# Nanobody binder against deoxynucleotide monophosphate kinase: a design review

The binder covers a surface built from one exposed strand and the long, glycine-rich loop leading into it. The loop offers many bare backbone groups for hydrogen bonding, while the strand adds an edge to pair with and nonpolar side chains to cover. The target is deoxynucleotide monophosphate kinase, an enzyme that phosphorylates the building blocks of DNA. The poses and outcomes below are a structure prediction model's opinion of the interface; none was measured in a laboratory.

Target sequence: MATKGKLIALYSDAAGSGKSEVANGLMAHGYSSVKFAGPLKNMARGLLGSMGFDSETVERMIEGDLKETVIPGFKTVTPRQIMQTLGTDWGREAIDQDLWTKVAAAKIEGLREKGINVVVDDLRFPNEYDLVASLGGTLVQVVRSDPSREAGGAYEGKLSGHLFHHIIFNNGTLRELYSKTLLLAQSI

Starting nanobody: QVQLVESGGGLVQAGGSLRLSCAASGSISSISAMGWYRQAPGKERELVAAIYSDSGKTYYADSVKGRFTISRDNAKNTVYLQMNSLKPEDTAVYYCAAADSYTGRRYWGQGTQVTVSS

The predicted pose of the binder on its target:
């Protein structure tokens, strides 16, 4: 009997794949969410909160419509710039190239050792892919295949040359997507 | 731009062997990984084996480790899946897949049926 929680990491090449709906389905069935970007976003929340912005505004700055807007009190600085420089210039370049994956590994394994299943839905980079694989996690790609749709929108990640352990094709209803999600979770 | 053609599927008794082939053609210079997925009725596709062109690194699903071997013939742009000690649980449609590191596209073959009788 395995006592360690399962680990599923979700990836998609483009926005609108249904990846967040897959994550929601897993969480509704007891999975805890961990994000690679979670720690750096929490640091940014602490900074913005200390500047006096209320929590609702801070969330708009970190996750919402204010991410690209110059922060009151600065000439050119946006919340995106804060997060990008914190993640790359400080975290990866000044501290450790694997800082964020080491933080994520500690959090993921702490939960799994307690028997808690974990979903990560912001997989973007090869070192994150390798971490999930090294921990015995399941790498899942979510695809919304509609050959009549023009390719558009931003390229979300750097895993173009990688193959994933499972593919969830989001070609139908939301109910069908949730059913595929649960079947996958049960099969692993 | 990239076409993948599978061959080698069929019916085989449990304990037997099959060898699948996947020939790649077209704009293949930036294909960084090739592999085999399988899909049993009512299930999602699962990666069975993969081979990465840069490193030669391979991946195998736990359910096939020690029984299946992936290999590549660079001169023919063909990957092979040698499937030994086949079990009824290996019954599925097997799809060749390729990942293009430059464009971000993933390509699929049409699939070949493998049926393992007990």
């Amino acid at each position: 009997m395995a006592t360690k929680g399962k680990l599923i990491a979700l990836y998609s090449d483009a926005a609108g794949s249904g990846k967040s709906e897959v994550a929601n389905g897993l969480m509704a069935h007891g999975y805890s969410s961990v994000k690679f970007a979670g720690p750096l976003k929490n640091m940014a929340r602490g900074l913005l909160g200390s500047m006096g912005f209320d929590s609702e505004t801070v969330e708009r700055m970190i996750e919402g419509d204010l991410k690209e807007t110059v922060i009151p009190g600065f000439k050119t600085v946006t919340p995106r710039q804060i997060m990008q420089t914190l993640g790359t210039d400080w975290g990866r370049e000044a501290i450790d190239q694997d800082l964020w994956t080491k933080v994520a590994a500690a959090k993921i394994e702490g939960l799994r050792e307690k028997g808690i299943n974990v979903v990560v839905d912001d997989l973007r980079f090869p070192n994150e892919y390798d971490l999930v694989a090294s921990l015995g996690g399941t790498l899942v790609q979510v695809v919304r295949s509609d050959p009549s749709r023009e390719a558009g929108g931003a390229y979300e990640g750097k895993l173009s040359g990688h193959l994933f352990h499972h593919i969830i094709f989001n070609n139908g209803t939301l109910r069908e997507l949730y059913s595929k999600t649960l079947l996958l979770a049960q099969s692993i | 731009q990239v076409q993948l053609v599978e061959s080698g599927g069929g019916l085989v008794q449990a304990g037997g062997s099959l060898r699948l082939s996947c020939a790649a053609s077209g704009s293949i210079s930036s294909i960084s990984a090739m592999g085999w997925y399988r899909q049993a009725p009512g299930k999602e596709r699962e990666l069975v084996a993969a081979i990465y062109s840069d490193s030669g690194k391979t991946y195998y699903a736990d359910s096939v480790k020690g029984r299946f071997t992936i290999s590549r013939d660079n001169a023919k742009n063909t990957v092979y899946l040698q499937m030994n000690s086949l079990k009824p649980e290996d019954t599925a449609v097997y799809y060749c897949a390729a990942a293009d590191s430059y464009t971000g596209r993933r390509y699929w073959g049409q699939g070949t049926q493998v049926t393992v009788s007990s």

Residues are numbered sequentially along each chain, not by an antibody scheme. The loop spans the target's Gly152 to His165, and the strand His166 to Phe169. In the starting pose, the binder's framework residues Arg45 and Leu47 paired backbone to backbone with the target's Ile167 and His165. Binder Tyr37 and Trp108 covered Ile167, and the three binding loops (CDRs) lay over the target's loop.

## Trial 1: S101L

Ser101 sits in CDR3. Its backbone, not its side chain, hydrogen-bonded to the target's Ser160. The edit swapped a small polar side chain for a larger nonpolar one.

The S101L variant was predicted to engage the target about as strongly as the current lead did, so the lead stayed unchanged. Leu101 kept the backbone bond to Ser160. Elsewhere, the binder's Ala99 now packed against His162, and its Arg105 formed a salt bridge with Glu150. The likely reason for the small effect is that the main contact here did not depend on the side chain.

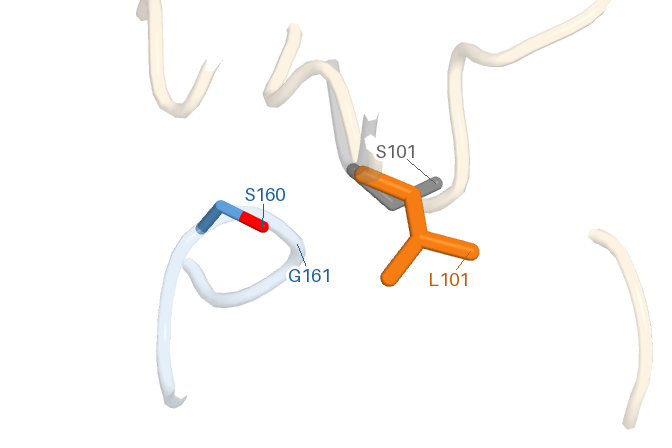
Close-up of S101L beside the target's Ser160 and Gly161, with the old side chain in gray, the new one in orange and the target's residues in blue. In every panel, a dashed line is a polar contact in that particular model; some don't hold up in repeat predictions, and the text doesn't count them.

## Trial 2: R106L

Arg106, also in CDR3, was the busiest residue in the starting interface. It formed a salt bridge with the target's Asp13, packed against Gln141 and Ser160, and hydrogen-bonded to the backbone of Leu159, Ser160 and His162. The edit replaced its long, charged side chain with a shorter, nonpolar one.

The predicted verdict on R106L was stabilizing for binding, and it became the current lead. Leu106 only grazed Gln141, Leu163 and Ile167, and Ser101 lost its backbone bond to Ser160. The contacts do not explain the gain, since more were lost than made. One inference is that an uncharged side chain is cheaper to bury.

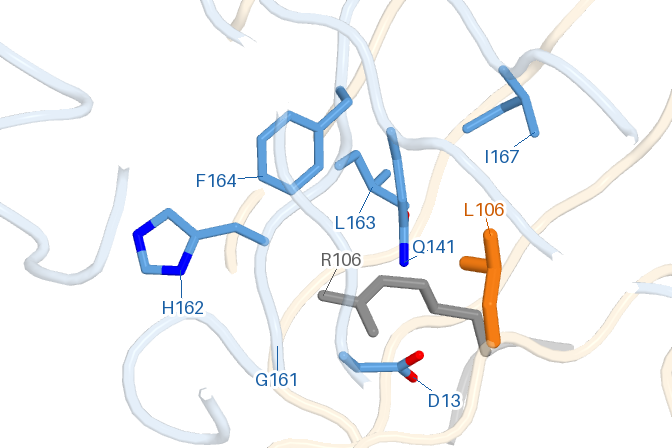
Close-up of R106L with the target's Asp13, Gln141, Gly161, His162, Leu163, Phe164 and Ile167.

## Trial 3: S101L

The edit from the first trial was repeated in the new lead, which carried R106L. Here Ser101 made only slight contact with the target's Ser160 and Gly161.

The predicted effect of S101L on affinity was detrimental, and the lead was kept. Leu101 touched the same two residues just as lightly, but the whole pose shifted. The local contacts do not explain the loss. The same edit had been roughly neutral beside Arg106, so its effect appears to depend on its surroundings.

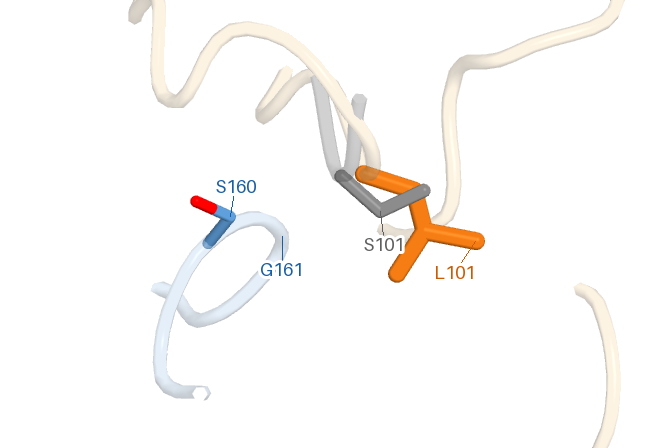
Close-up of S101L in the lead carrying R106L, with the target's Ser160 and Gly161.

## Trial 4: Y59H

Tyr59, at the edge of CDR2, packed its aromatic ring against the target's His165. The edit put in histidine, which has a smaller, more polar ring.

In the model's view, Y59H seemed to hurt binding badly, and it was not carried forward. The prediction could not settle on a placement for the variant, so no contacts can be assigned to His59. The likely reason is that histidine covers less nonpolar surface than tyrosine; having an aromatic ring was not enough.

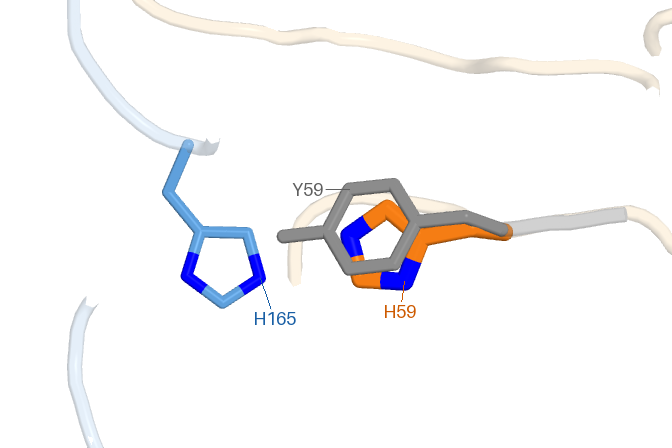
Close-up of Y59H with the target's His165.

## Trial 5: A99L

Ala99, in CDR3, packed its small side chain against the target's Gly161 and Leu163. The edit enlarged it while keeping it nonpolar.

In silico, A99L should lower affinity for the target by a wide margin, so the lead stood. Leu99 still packed against Leu163 but no longer against Gly161, and the pose shifted. Ser32 lost its hydrogen bond to the backbone of Gly161, and Tyr37 its packing against Phe164. The added bulk probably displaced neighboring contacts without bringing any polar contact in return.

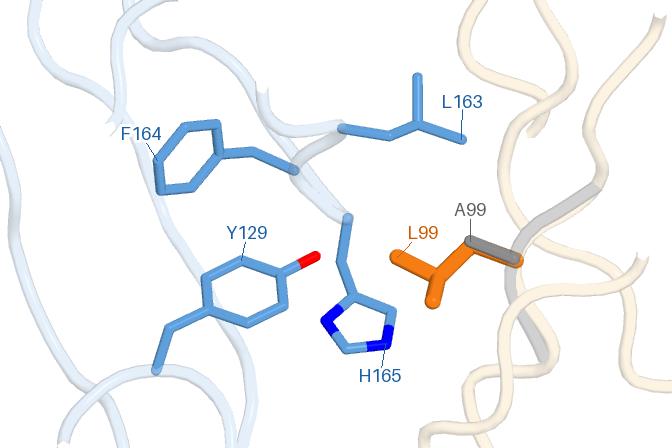
Close-up of A99L, the old binder laid onto the new pose, with the target's Tyr129, Leu163, Phe164 and His165.

## Trial 6: G104F

Gly104 lies near the tip of CDR3, where it brushed the target's Asp13 and Ser160. The edit gave this bare position a large aromatic side chain.

Introducing G104F was predicted to give looser binding, and the lead was unchanged. Phe104 did gain contact, packing against Tyr155 and Ser160, so the contacts alone do not account for the loss. A plausible reason is that a bulky, nonpolar ring suits this polar, backbone-rich stretch poorly.

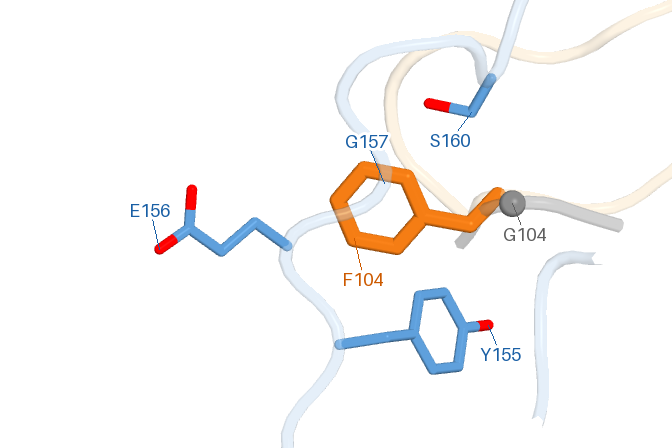
Close-up of G104F with the target's Tyr155, Glu156, Gly157 and Ser160.

## Trial 7: Y52T

Tyr52, in CDR2, used its side chain to hydrogen-bond to the backbone of the target's Leu163. Threonine kept a hydroxyl group but removed the aromatic ring.

The Y52T variant was predicted to engage the target far less strongly than the current lead did, and it was dropped. No dependable placement emerged, so Thr52 has no contacts to report. The likely reason is that threonine is too small to replace tyrosine, even with a hydroxyl of its own.

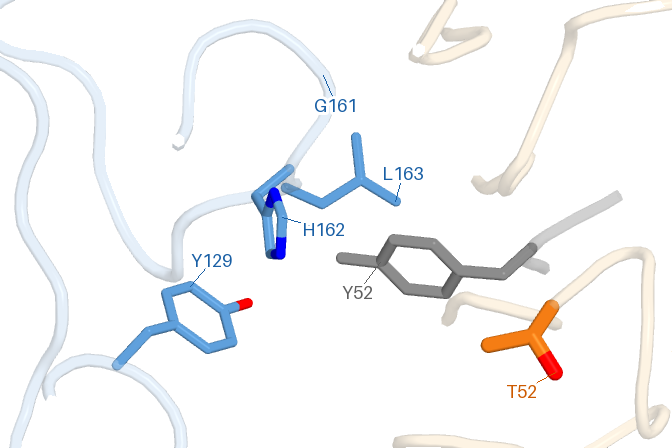
Close-up of Y52T with the target's Tyr129, Gly161, His162 and Leu163.

## Trial 8: G35N

Gly35, at the end of CDR1, came only lightly against the target's Leu163. The edit added a polar side chain where there had been none.

The predicted verdict on G35N was strongly destabilizing for binding, and the lead remained in place. The model found no trustworthy pose, leaving Asn35 without assignable contacts. Glycine's light contact does not explain so large a drop; the likely cause is that the position has little room for a side chain.

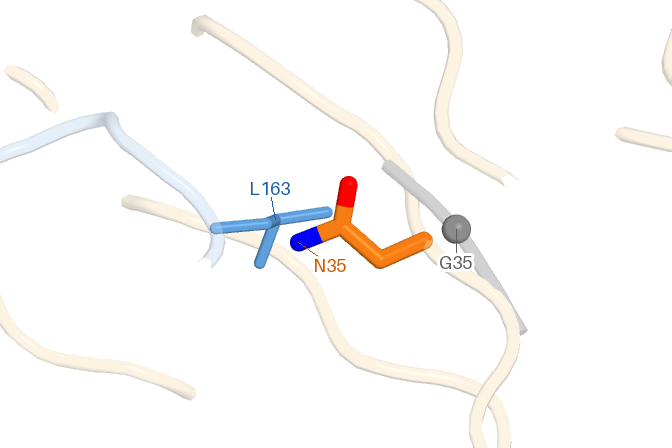
Close-up of G35N, the variant laid onto the earlier design's pose, with the target's Leu163.

## Trial 9: A99R

This edit returned to Ala99, which packed against the target's Gly161 and Leu163, and installed a long, positively charged side chain.

No real effect on affinity was expected from A99R, so it was not adopted. Yet the contacts changed greatly. Arg99 formed a salt bridge with Asp13, hydrogen-bonded to Gln141 and to the backbone of Ser160, and packed against Ser160, Gly161 and His162. Ser101 also regained its backbone bond to Ser160. The cost of burying a charge may have offset these gains. Unlike leucine, arginine could at least repay its bulk with polar contacts.

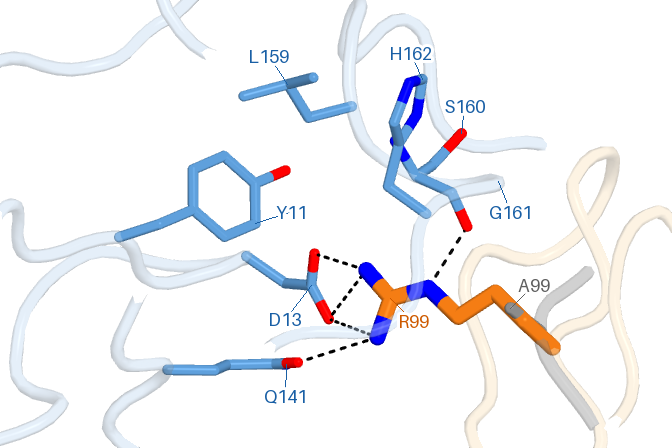
Close-up of A99R with the target's Tyr11, Asp13, Gln141, Leu159, Ser160, Gly161 and His162.

## Trial 10: Y52F

At Tyr52, whose side chain hydrogen-bonded to the backbone of the target's Leu163, phenylalanine kept the aromatic ring and removed only the hydroxyl.

In the model's view, Y52F seemed to hurt binding severely, and the lead was retained. Again the variant had no reliable placement, and no contacts can be given for Phe52. The missing hydroxyl is the likely reason. Taken with Y52T, this suggests that ring and hydroxyl are needed together.

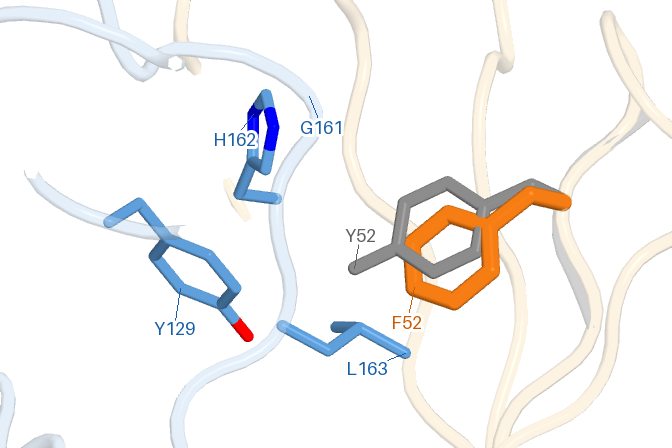
Close-up of Y52F, the variant laid onto the earlier design's pose, with the target's Tyr129, Gly161, His162 and Leu163.

## Trial 11: S32R

Ser32, in CDR1, hydrogen-bonded through its side chain to the backbone of the target's Gly161. Arginine made the position longer and positively charged.

In silico, S32R should leave affinity for the target about where it was, and the lead did not change. Arg32 kept the hydrogen bond to Gly161 and also packed against that residue. The preserved polar contact probably explains the steady result.

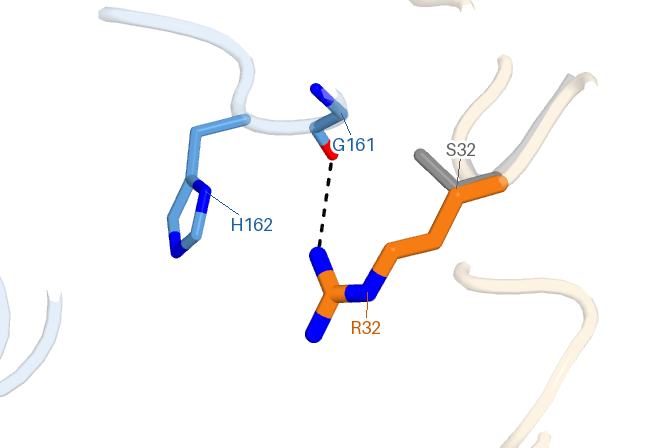
Close-up of S32R with the target's Gly161 and His162.

## Trial 12: D100E

Asp100, in CDR3, made only faint contact with the target's Ser160 and Gly161. Glutamate kept the negative charge on a slightly longer side chain.

Introducing D100E was predicted to give much looser binding, and it was set aside. The model produced no pose firm enough to assign contacts to Glu100. The earlier contacts do not explain the size of the loss. Because the charge was unchanged, the extra length is the likelier culprit.

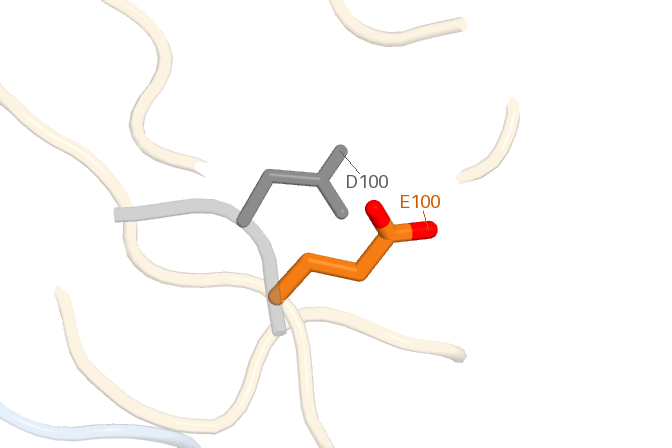
Close-up of D100E, with no target residue close enough to be drawn.

## Trial 13: S32Y

Ser32 still held its side-chain hydrogen bond to the backbone of the target's Gly161. This edit replaced it with a large aromatic residue that also carries a hydroxyl.

The S32Y variant was predicted to engage the target far less strongly than the current lead did, and it went no further. Tyr32 kept the bond to Gly161, but Ala33 lost its packing against Leu163. Glu44 moved from Lys180 to His166 and Leu184, gaining a hydrogen bond to His166. The rigid bulk of tyrosine may have disturbed its neighbors, whereas the more flexible arginine had been tolerated.

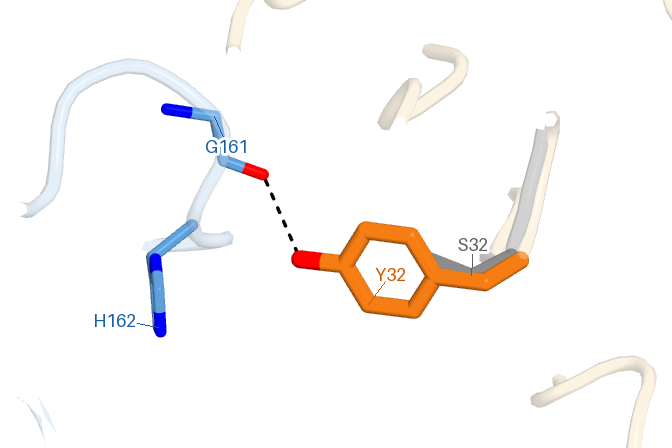
Close-up of S32Y, the old binder laid onto the new pose, with the target's Gly161 and His162.

## Trial 14: G35V

Gly35, lightly touching the target's Leu163, was changed to valine, a compact nonpolar residue.

The predicted verdict on G35V was strongly destabilizing for binding, and the lead was left alone. No pose could be trusted, so Val35 has no contacts to describe. Since polar asparagine fared similarly, size is a likelier problem than polarity.

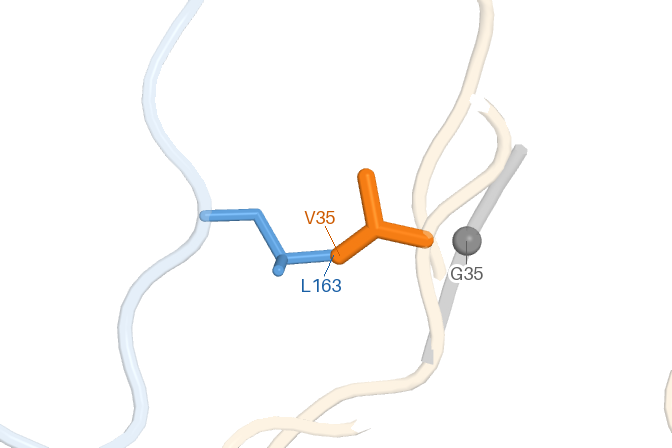
Close-up of G35V, the variant laid onto the earlier design's pose, with the target's Leu163.

## Trial 15: G104N

Gly104 had only brushed the target's Asp13 and Ser160. Asparagine gave it a modest, polar side chain.

The predicted effect of G104N on affinity was beneficial, and the current lead now carried R106L/G104N. Asn104 hydrogen-bonded to the backbone of Gly157, Ser160 and Gly161 and packed against Lys158 and Ser160. The pose shifted: Tyr37 now packed against Leu163, and Arg105 hydrogen-bonded to the backbone of Gly152. In exchange, Ser32 lost its bond to Gly161, and Ala99 its packing there. The likely advantage over phenylalanine is that asparagine can hydrogen-bond to the exposed backbone.

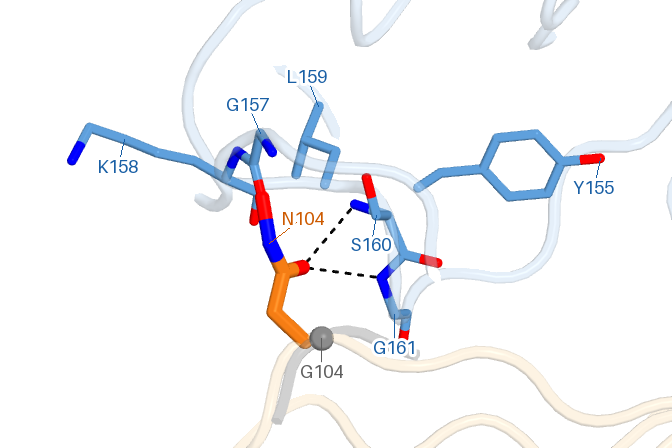
Close-up of G104N, the old binder laid onto the new pose, with the target's Tyr155, Gly157, Lys158, Leu159, Ser160 and Gly161.

## Trial 16: R105F

In the new lead, Arg105 of CDR3 hydrogen-bonded to the backbone of the target's Gly152 and packed against Ala154. Phenylalanine removed the charge and the hydrogen-bonding ability.

In the model's view, R105F seemed to hurt binding badly, and the lead held. Phe105 found no lasting contact, and the pose shifted. Asn104 lost its hydrogen bonds to Gly157 and Ser160, and Glu46 its packing against His166. Ser32 and Ala99 regained their contacts with Gly161, but this did not compensate. The likely reason is that phenylalanine cannot replace arginine's polar contact.

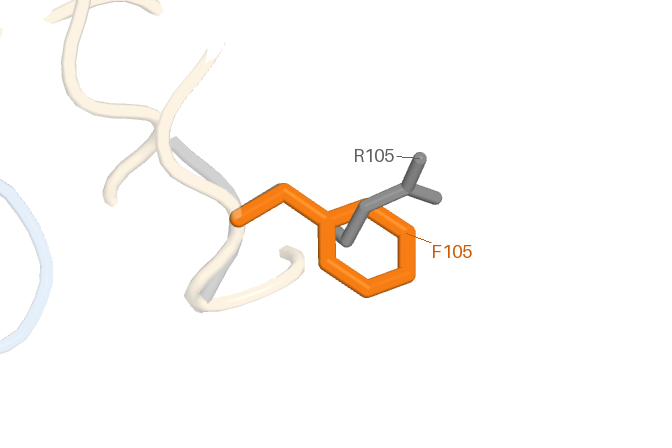
Close-up of R105F, the old binder laid onto the new pose, with no target residue close enough to be drawn.

## Trial 17: G35S

Gly35 still made light contact with the target's Leu163. Serine added only a small polar side chain.

In silico, G35S should lower affinity for the target sharply, and the lead was unchanged. Once more the variant had no dependable pose, and Ser35 no assignable contacts. With asparagine, valine and serine all faring badly, the simplest inference is that even a small side chain is too much here.

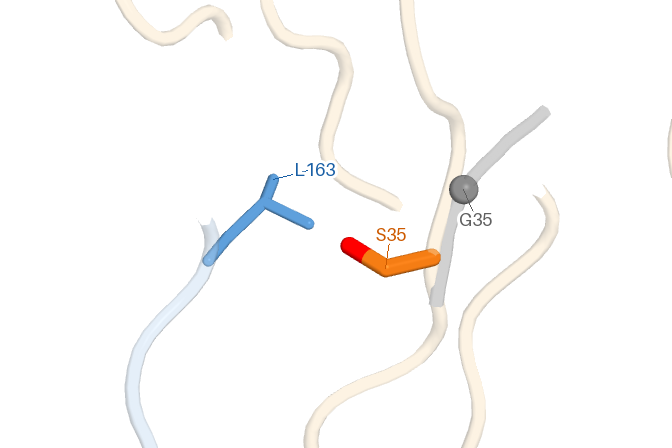
Close-up of G35S with the target's Leu163.

## The final design

The best design was the starting nanobody with R106L/G104N, predicted to bind far better than the start.

Final nanobody: QVQLVESGGGLVQAGGSLRLSCAASGSISSISAMGWYRQAPGKERELVAAIYSDSGKTYYADSVKGRFTISRDNAKNTVYLQMNSLKPEDTAVYYCAAADSYTNRLYWGQGTQVTVSS

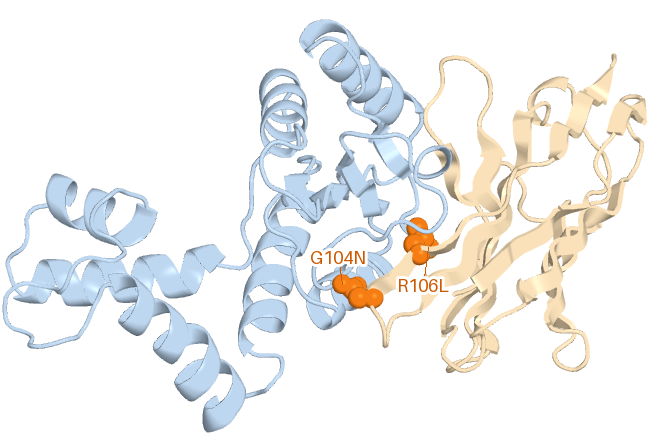
The whole final complex, with the target pale blue, the binder pale orange and the side chains that differ from the start shown as orange spheres.

## What this target wants from a binder

The predictions favor a framework that pairs with the target's strand while CDR3 reaches polar groups along its loop. In the final model, binder Arg45 and Leu47 pair with Ile167 and His165, Arg45 also forms a salt bridge with Asp146, and Tyr37 and Trp108 cover Ile167. These framework positions were never varied, so keeping them is prudent rather than proven.

In CDR3, a modest side chain that can hydrogen-bond is favored at 104, where asparagine helped and phenylalanine did not. Arginine is favored over phenylalanine at 105, though only that swap was tried, with Asn104 present. Leucine is favored over arginine at 106, for reasons the contacts leave open. Position 99 accepted alanine or arginine but not leucine. Leucine at 101 brought no gain in either setting, and aspartate at 100 should stay.

Elsewhere, glycine is strongly favored at 35. Position 32 tolerated serine or arginine but not tyrosine. Tyrosine is favored at 59, where only histidine was tested, and at 52, where neither threonine nor phenylalanine sufficed. Tyr52 has no listed contact in the final model, and its edits were tried before G104N, so that lesson is less certain now.

The things to avoid are bulk near tight spots, loss of polar groups that meet the target's backbone, and judging an edit by its number of contacts: R106L gave up many and was still predicted to help, while A99R gained many and was not.